Shaping a minibinder for the small subunit of molybdopterin converting factor

A phenylalanine stands out among the prolines, alanine and glycines in the tail of the target, the small subunit of molybdopterin converting factor from Actinomycetes. The binder is a helical miniprotein of 92 residues.

Target sequence: MSSPTTVTVRYWAAAKEAAGLAEEQVEAGTLADALAEARSRHGDRPRFEQVLGLCSVLIDGDPVGGRDPATVRLAEGARIELLPPFAGG

Starting binder: SELERIVNVLASFLEPDAKKFLRILYERYRGSPDIVKFMEFFYEQAQKLSPERIRAVLEQYLLNLAKNEIKEPDYSEESREVMRKVIKKYSQ

The two are predicted to dock like this:
Amino acid sequence: MSSPTTVTVRYWAAAKEAAGLAEEQVEAGTLADALAEARSRHGDRPRFEQVLGLCSVLIDGDPVGGRDPATVRLAEGARIELLPPFAGG
Amino acid sequence: SELERIVNVLASFLEPDAKKFLRILYERYRGSPDIVKFMEFFYEQAQKLSPERIRAVLEQYLLNLAKNEIKEPDYSEESREVMRKVIKKYSQ
């Protein structure tokens, strides 16, 4: 019952280019699980791991900051925003 | 401009060094659609969150940006010093 949590991952700017899409739904109970799923789907694309590692992460507008993604639980319908630094050229 | 107005509103939540850094980013990236989308996103958050919460959100975002922007070779030493102050102040 509580295992499947459907959340939205939204990729901004360079993260959108790296992932190849603007947003997607994933089944994940923690931020770590959501990021792992994103890596599974897109990790073979150029620069995806590098760009993902540089992103600021917001969940429903709240920054994750330095928290361990494995400890960050996700509510049903949560929106994860991945905001990379600005791309040079 | 609408972007400038939004940036000014967001700057009003920030301490002086972070405010300076936000303006440095604005001047550097004002021609990019990416800065518009980010500033609009944070402007929307500012309508929903308390001033203390939006300040915290912006501080974390600007900290991450400063850590990356300081690596760019084209900044003046004055701008780099602003970035160093942001990094020092907001690193936990």
């Amino acid at each position: 019952m509580s295992s499947p949590t459907t959340v939205t991952v939204r990729y901004w700017a360079a993260a959108k280019e790296a992932a190849g899409l603007a947003e997607e739904q994933v089944e994940a109970g923690t931020l770590a699980d959501a990021l792992a799923e994103a890596r599974s789907r897109h990790g073979d694309r150029p620069r995806f791991e590098q760009v993902l590692g540089l992103c600021s992460v917001l969940i429903d507008g709240d920054p994750v900051g330095g928290r361990d993604p494995a400890t960050v639980r996700l509510a049903e319908g949560a929106r994860i925003e991945l905001l990379p630094p600005f791309a040079g050229g | 401009s609408e972007l400038e107005r939004i940036v000014n509103v967001l700057a009003s939540f920030l301490e002086p060094d972070a405010k300076k850094f936000l303006r440095i980013l604005y001047e550097r990236y004002r021609g990019s659609p990416d800065i518009v989308k980010f500033m609009e996103f944070f402007y929307e958050q500012a309508q929903k969150l308390s001033p203390e919460r939006i300040r915290a959100v912006l501080e974390q975002y600007l900290l991450n940006l400063a850590k990356n922007e300081i690596k760019e070779p084209d900044y003046s030493e004055e701008s780099r010093e602003v970035m160093r102050k942001v990094i020092k102040k907001y690193s936990q």

Every structure and outcome here comes from computation, and none has been measured. Each step makes one or more swaps in the template, meaning the best design so far.

What does serine in place of the binder's Tyr61, in helix 4, do? The starting design has no reliable placement on the target, so the tyrosine's contacts are unknown. The swap is predicted to destabilize the complex, and the template stays. The variant cannot be placed either, though losing a large ring may remove useful packing.

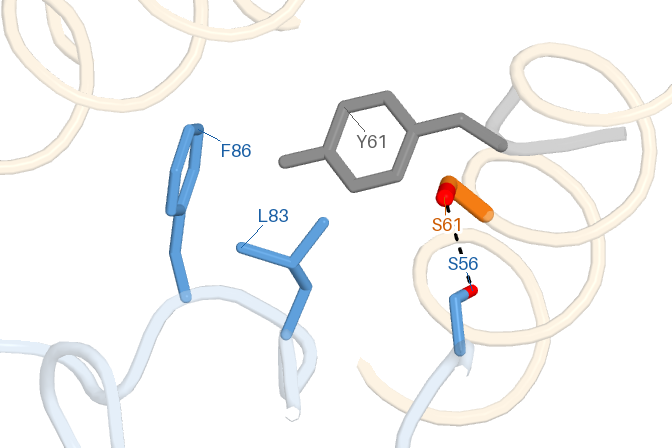
Serine in place of Tyr61 near target Ser56, Leu83 and Phe86, with the old side chain gray, the new one orange and target residues blue. The close-ups each come from a single predicted structure, whose polar contacts are dashed; a bond that most other predictions lack is treated as absent in the text.

How does tyrosine in place of Asp34, in binder helix 3, fare? The aspartate's partners are likewise unknown. The prediction is a less stable complex, so the swap is dropped. A bulky ring may fit poorly here, but no dependable contacts show it.

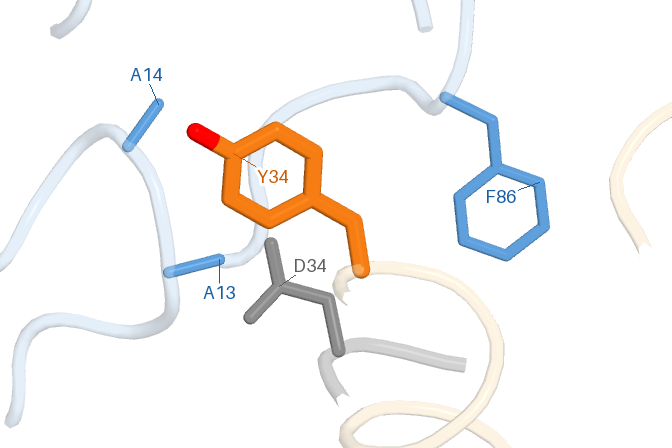
Tyrosine in place of Asp34, with target Ala13, Ala14 and Phe86.

What about methionine in place of Lys37, in helix 3, together with tryptophan in place of Val57, in helix 4? Neither original residue has contacts that can be assigned. Together the swaps are predicted to destabilize the complex, and both are discarded. The binding geometry remains uncertain, and neither the lost charge nor the added bulk can be singled out.

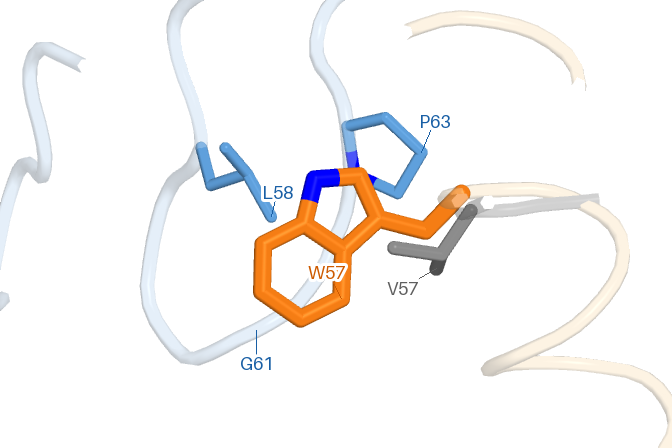
Tryptophan in place of Val57, with target Leu58, Gly61 and Pro63.

What happens with methionine in place of Asp34? This trades the short helix 3 acid, its partners still unknown, for a flexible nonpolar chain. Destabilization is predicted, and aspartate stays. No trustworthy arrangement explains it, but with the tyrosine result it suggests that this position dislikes larger, uncharged side chains.

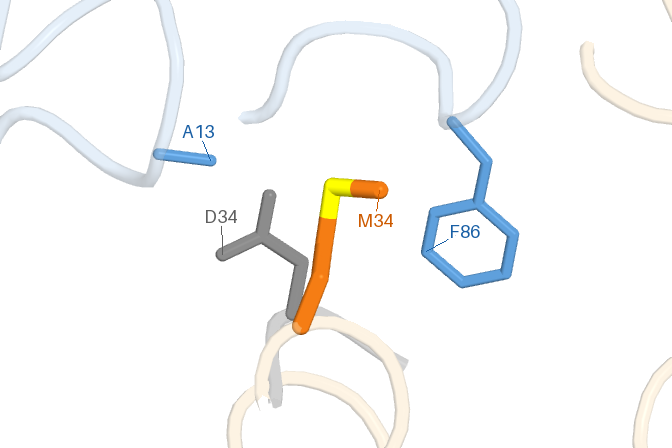
Methionine in place of Asp34, with target Ala13 and Phe86.

Does lysine in place of Arg53, in helix 4, matter? The arginine has no established partner in the template. Predicted stability is about the same, so the template stands. The lysine is modelled in a salt bridge with target Asp62, something an equally positive arginine could plausibly supply too.

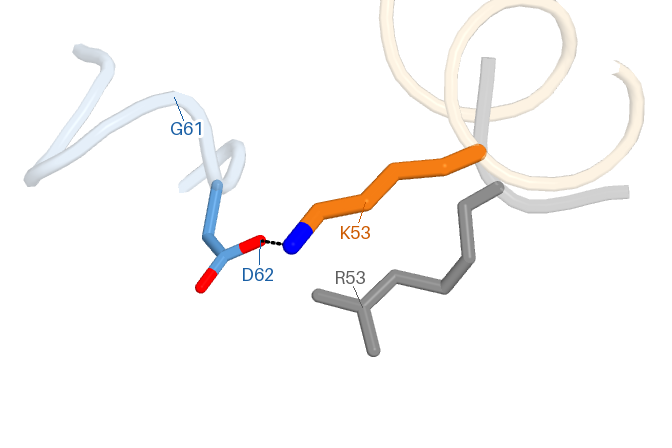
Lysine in place of Arg53, with target Gly61 and Asp62.

What comes of isoleucine in place of Phe41, in helix 3? What the ring touches in the starting design is unresolved. This step is predicted to destabilize the complex and is set aside. The isoleucine's contacts are also unresolved, but a smaller, branched side chain may cover less surface than this position needs.

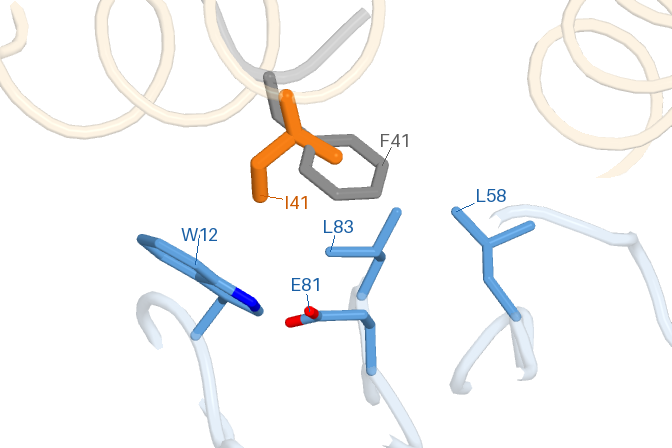
Isoleucine in place of Phe41, with target Trp12, Leu58, Glu81 and Leu83.

And asparagine in place of Arg53? This removes a positive charge, of unknown pairing, from helix 4. The complex is predicted to be about as stable as before, and arginine remains. The variant has no settled position on the target, but the result suggests that neither charge nor length matters much here in this template.

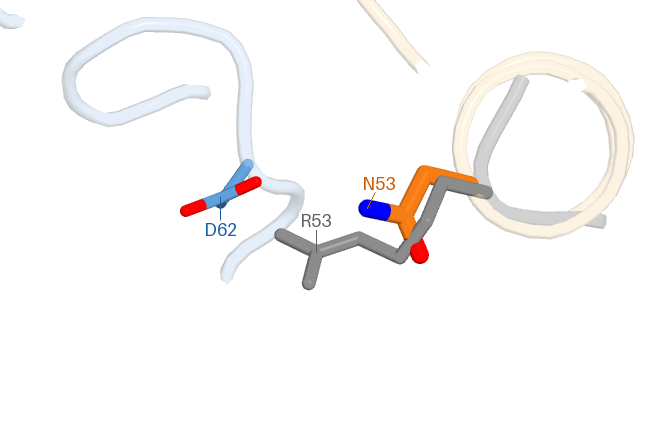
Asparagine in place of Arg53, with target Asp62.

What comes of isoleucine in place of Phe38, in helix 3? This ring also has no assignable contacts. The swap is predicted to stabilize the complex greatly, and the variant becomes the template. The binder now takes a well-defined position, with Ile38 against target Leu83 and Phe86. A smaller hydrophobic side chain probably fits a space where the ring kept the two surfaces apart.

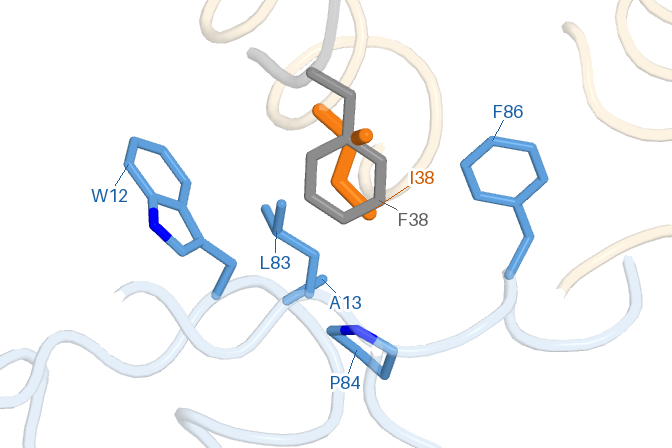
Isoleucine in place of Phe38, with target Trp12, Ala13, Leu83, Pro84 and Phe86.

How does lysine in place of Glu72, in a binder loop, change things? The glutamate makes no lasting contact with the target. A more stable complex is predicted, and the lysine is carried forward. It forms a hydrogen bond to the backbone of target Phe86, while binder Tyr29 loses contact with target Ala87. The likely advantage is that lysine can donate a hydrogen bond to a backbone carbonyl, which a charged glutamate cannot.

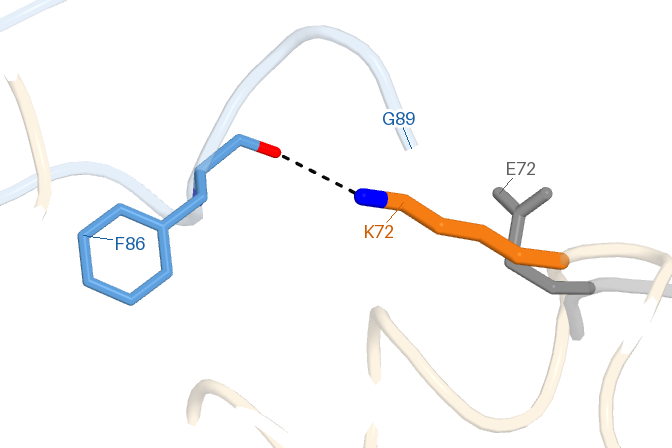
Lysine in place of Glu72, with target Phe86 and Gly89.

What follows from threonine in place of Asp34, combined with histidine in place of Asn68 in helix 4? The aspartate rests against target Ala13, and the asparagine against target Pro85. The pair is predicted to destabilize the complex severely and is dropped. Both contacts survive, with Thr34 also reaching target Phe86 and His68 reaching target Leu54. Binder Leu25 meets Phe86 too, and binder Tyr61 gains a hydrogen bond to the backbone of target Pro84. These added contacts do not explain the loss. Earlier swaps cast suspicion on removing Asp34, but this step cannot separate the two changes.

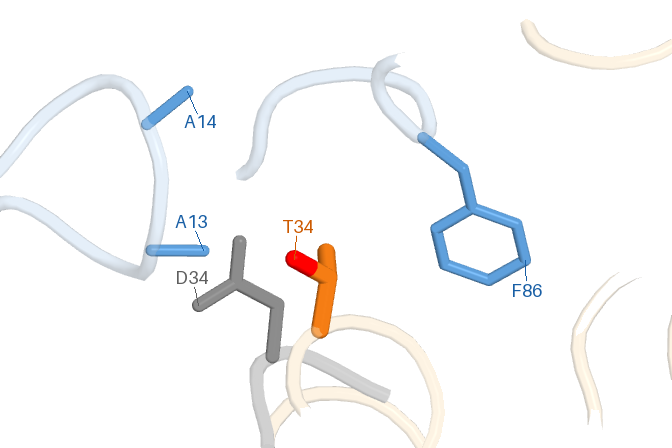
Threonine in place of Asp34, with target Ala13, Ala14 and Phe86.

What does glutamate in place of Lys37 do? In the template, this helix 3 lysine lies against target Trp12. Reversing the charge is predicted to stabilize the complex, giving a new template. Glu37 keeps that contact and adds a hydrogen bond to the backbone of target Ala13 and a salt bridge with target Lys16. Elsewhere, binder Val57 meets target Pro63, and binder Tyr61 hydrogen-bonds to the backbone of target Pro84. The gain may come from relieving repulsion between two lysines, with the new bonds playing an uncertain part.

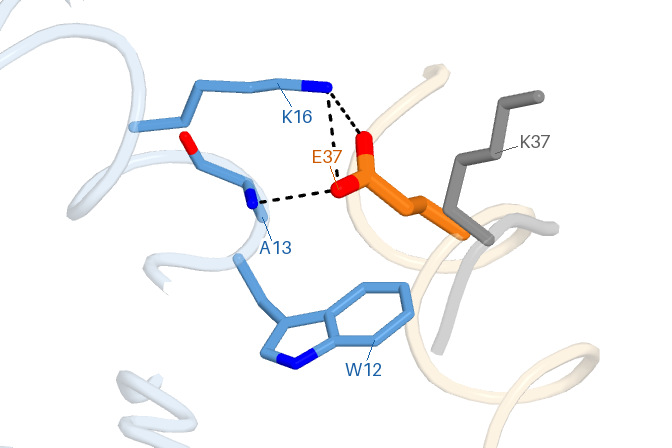
Glutamate in place of Lys37, with target Trp12, Ala13 and Lys16.

How about leucine in place of Ile38, along with aspartate in place of Gln60 in helix 4? The isoleucine now touches target Trp12, Ala13 and Phe86, and the glutamine touches target Pro63. Stabilization is predicted, and both swaps join the template. Leu38 nestles against target Ala13, Leu83 and Phe86, while Asp60 stays on Pro63. Binder Leu25 and Phe42 pick up target Phe86 and Leu83 respectively, binder Arg53 hydrogen-bonds to the backbone of the target's own Asp60, and binder Tyr61 leaves target Ser56. Leucine may seat the helix better while remaining smaller than phenylalanine, though neither swap can take the credit alone.

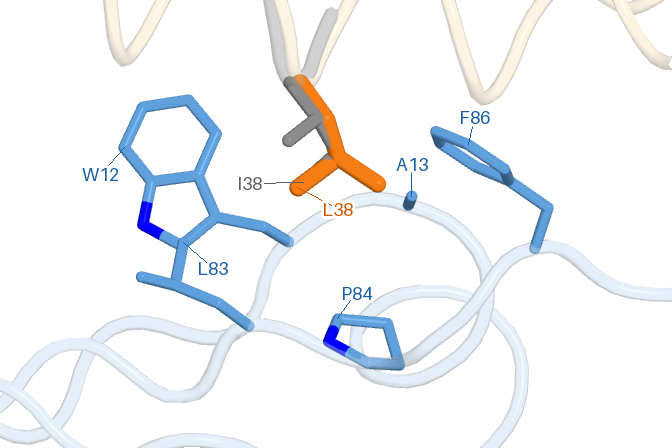
Leucine in place of Ile38, with target Trp12, Ala13, Leu83, Pro84 and Phe86.

What is the effect of tyrosine in place of Asn68? The helix 4 asparagine sits against target Pro85. Predicted stability hardly moves, and the template is retained. The ring touches target Leu54 as well as Pro85. Binder Ser32 and Asp34 hydrogen-bond to the backbone of target Ala87, and Asp34 also meets target Phe86. However, binder Asn64 and Lys72 lose their bonds to the backbone of target Leu54 and Phe86 respectively, so gains and losses may cancel.

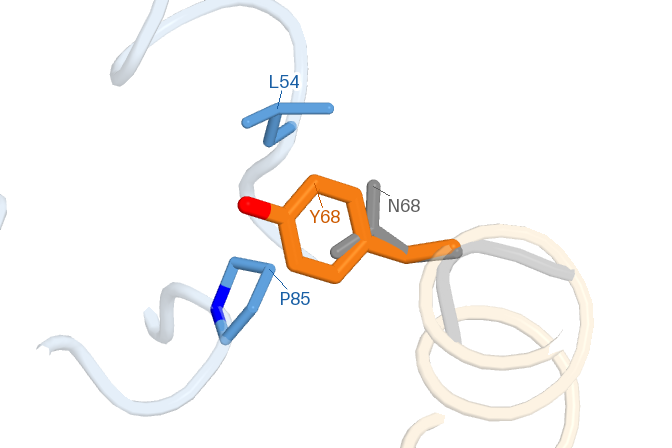
Tyrosine in place of Asn68, with target Leu54 and Pro85.

How does methionine in place of Ile35, in helix 3, fare? The isoleucine leans on target Phe86. The swap is predicted neither to stabilize nor to destabilize the complex appreciably, and it is not kept. Methionine touches the same ring, suggesting that either hydrophobic shape serves.

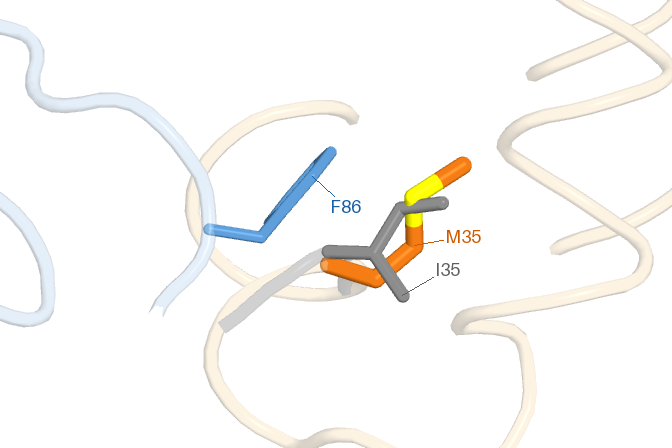
Methionine in place of Ile35, with target Phe86.

What happens with threonine in place of Asn64, in helix 4? The asparagine hydrogen-bonds to target Ser56 and to the backbone of target Leu54. The modelled complex is about equally stable, so asparagine stays. Threonine only grazes those residues, while binder Leu49 gains a contact with target Gly61. The lost bonds may be worth little, since water can satisfy the same groups, or the new contact may compensate.

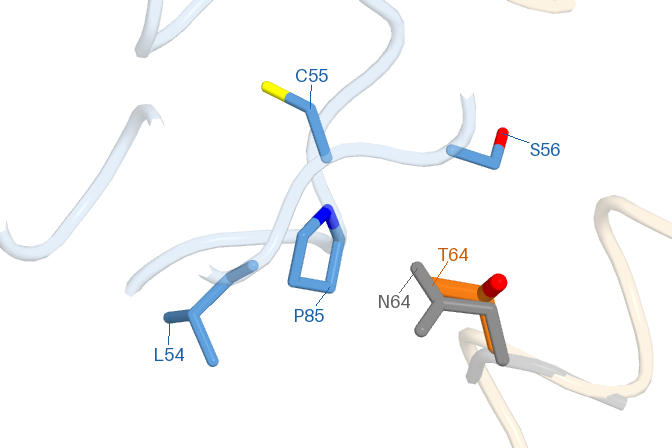
Threonine in place of Asn64, with target Leu54, Cys55, Ser56 and Pro85.

What about isoleucine in place of Glu37? On the target, this helix 3 glutamate touches Trp12 and Ala13, bonds to the Ala13 backbone and pairs with Lys16. Little change in stability is predicted, and glutamate is retained. Isoleucine merely brushes Trp12 and Ala13 and makes neither polar interaction. The earlier gain at this position therefore probably owes more to removing lysine than to forming a salt bridge.

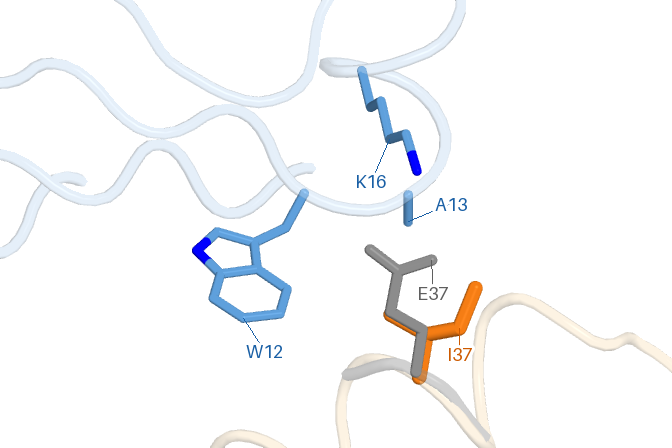
Isoleucine in place of Glu37, with target Trp12, Ala13 and Lys16.

The best design overall carries glutamate in place of Lys37, leucine in place of Phe38, aspartate in place of Gln60 and lysine in place of Glu72. Its interface is confidently modelled, and the complex is predicted to be far more stable than with the starting binder.

Final binder: SELERIVNVLASFLEPDAKKFLRILYERYRGSPDIVELMEFFYEQAQKLSPERIRAVLEDYLLNLAKNEIKKPDYSEESREVMRKVIKKYSQ

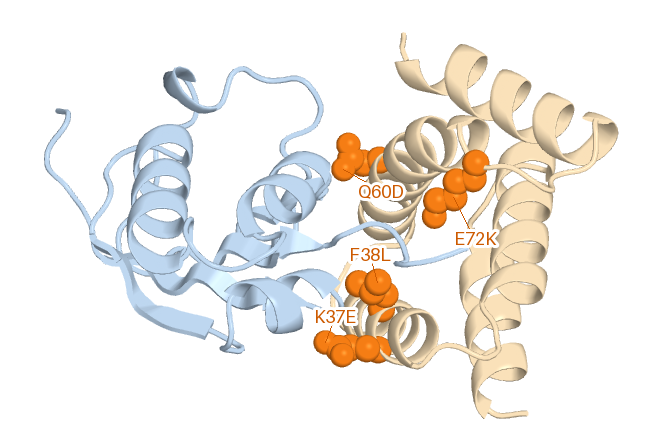
The whole final complex, with the target pale blue, the binder pale orange and the side chains that differ from the start as orange spheres.

The predictions favor a binder that covers target Leu83 and Phe86 with well-fitted hydrophobic side chains. Binder position 38 matters most, preferring leucine or isoleucine to phenylalanine. Around it, binder Leu25, Tyr29, Ile35 and Leu65 surround Phe86, with methionine also tolerated at 35. The binder's rings at 41 and 61 appear worth keeping: Phe41 spans target Trp12, Leu58, Glu81 and Leu83, while Tyr61 lies on Leu83 and bonds to the target's Pro84 backbone.

Among the binder's polar positions, the predictions favor lysine at 72, which reaches the backbone of target Phe86 and Gly88, and glutamate or isoleucine at 37, avoiding a positive charge near target Lys16. They also favor keeping Asp34, despite the nearby like charge of target Glu17, since every variant replacing it fares worse. Binder positions 53, 64 and 68 are more forgiving, and extra contacts alone are no assurance of greater predicted stability.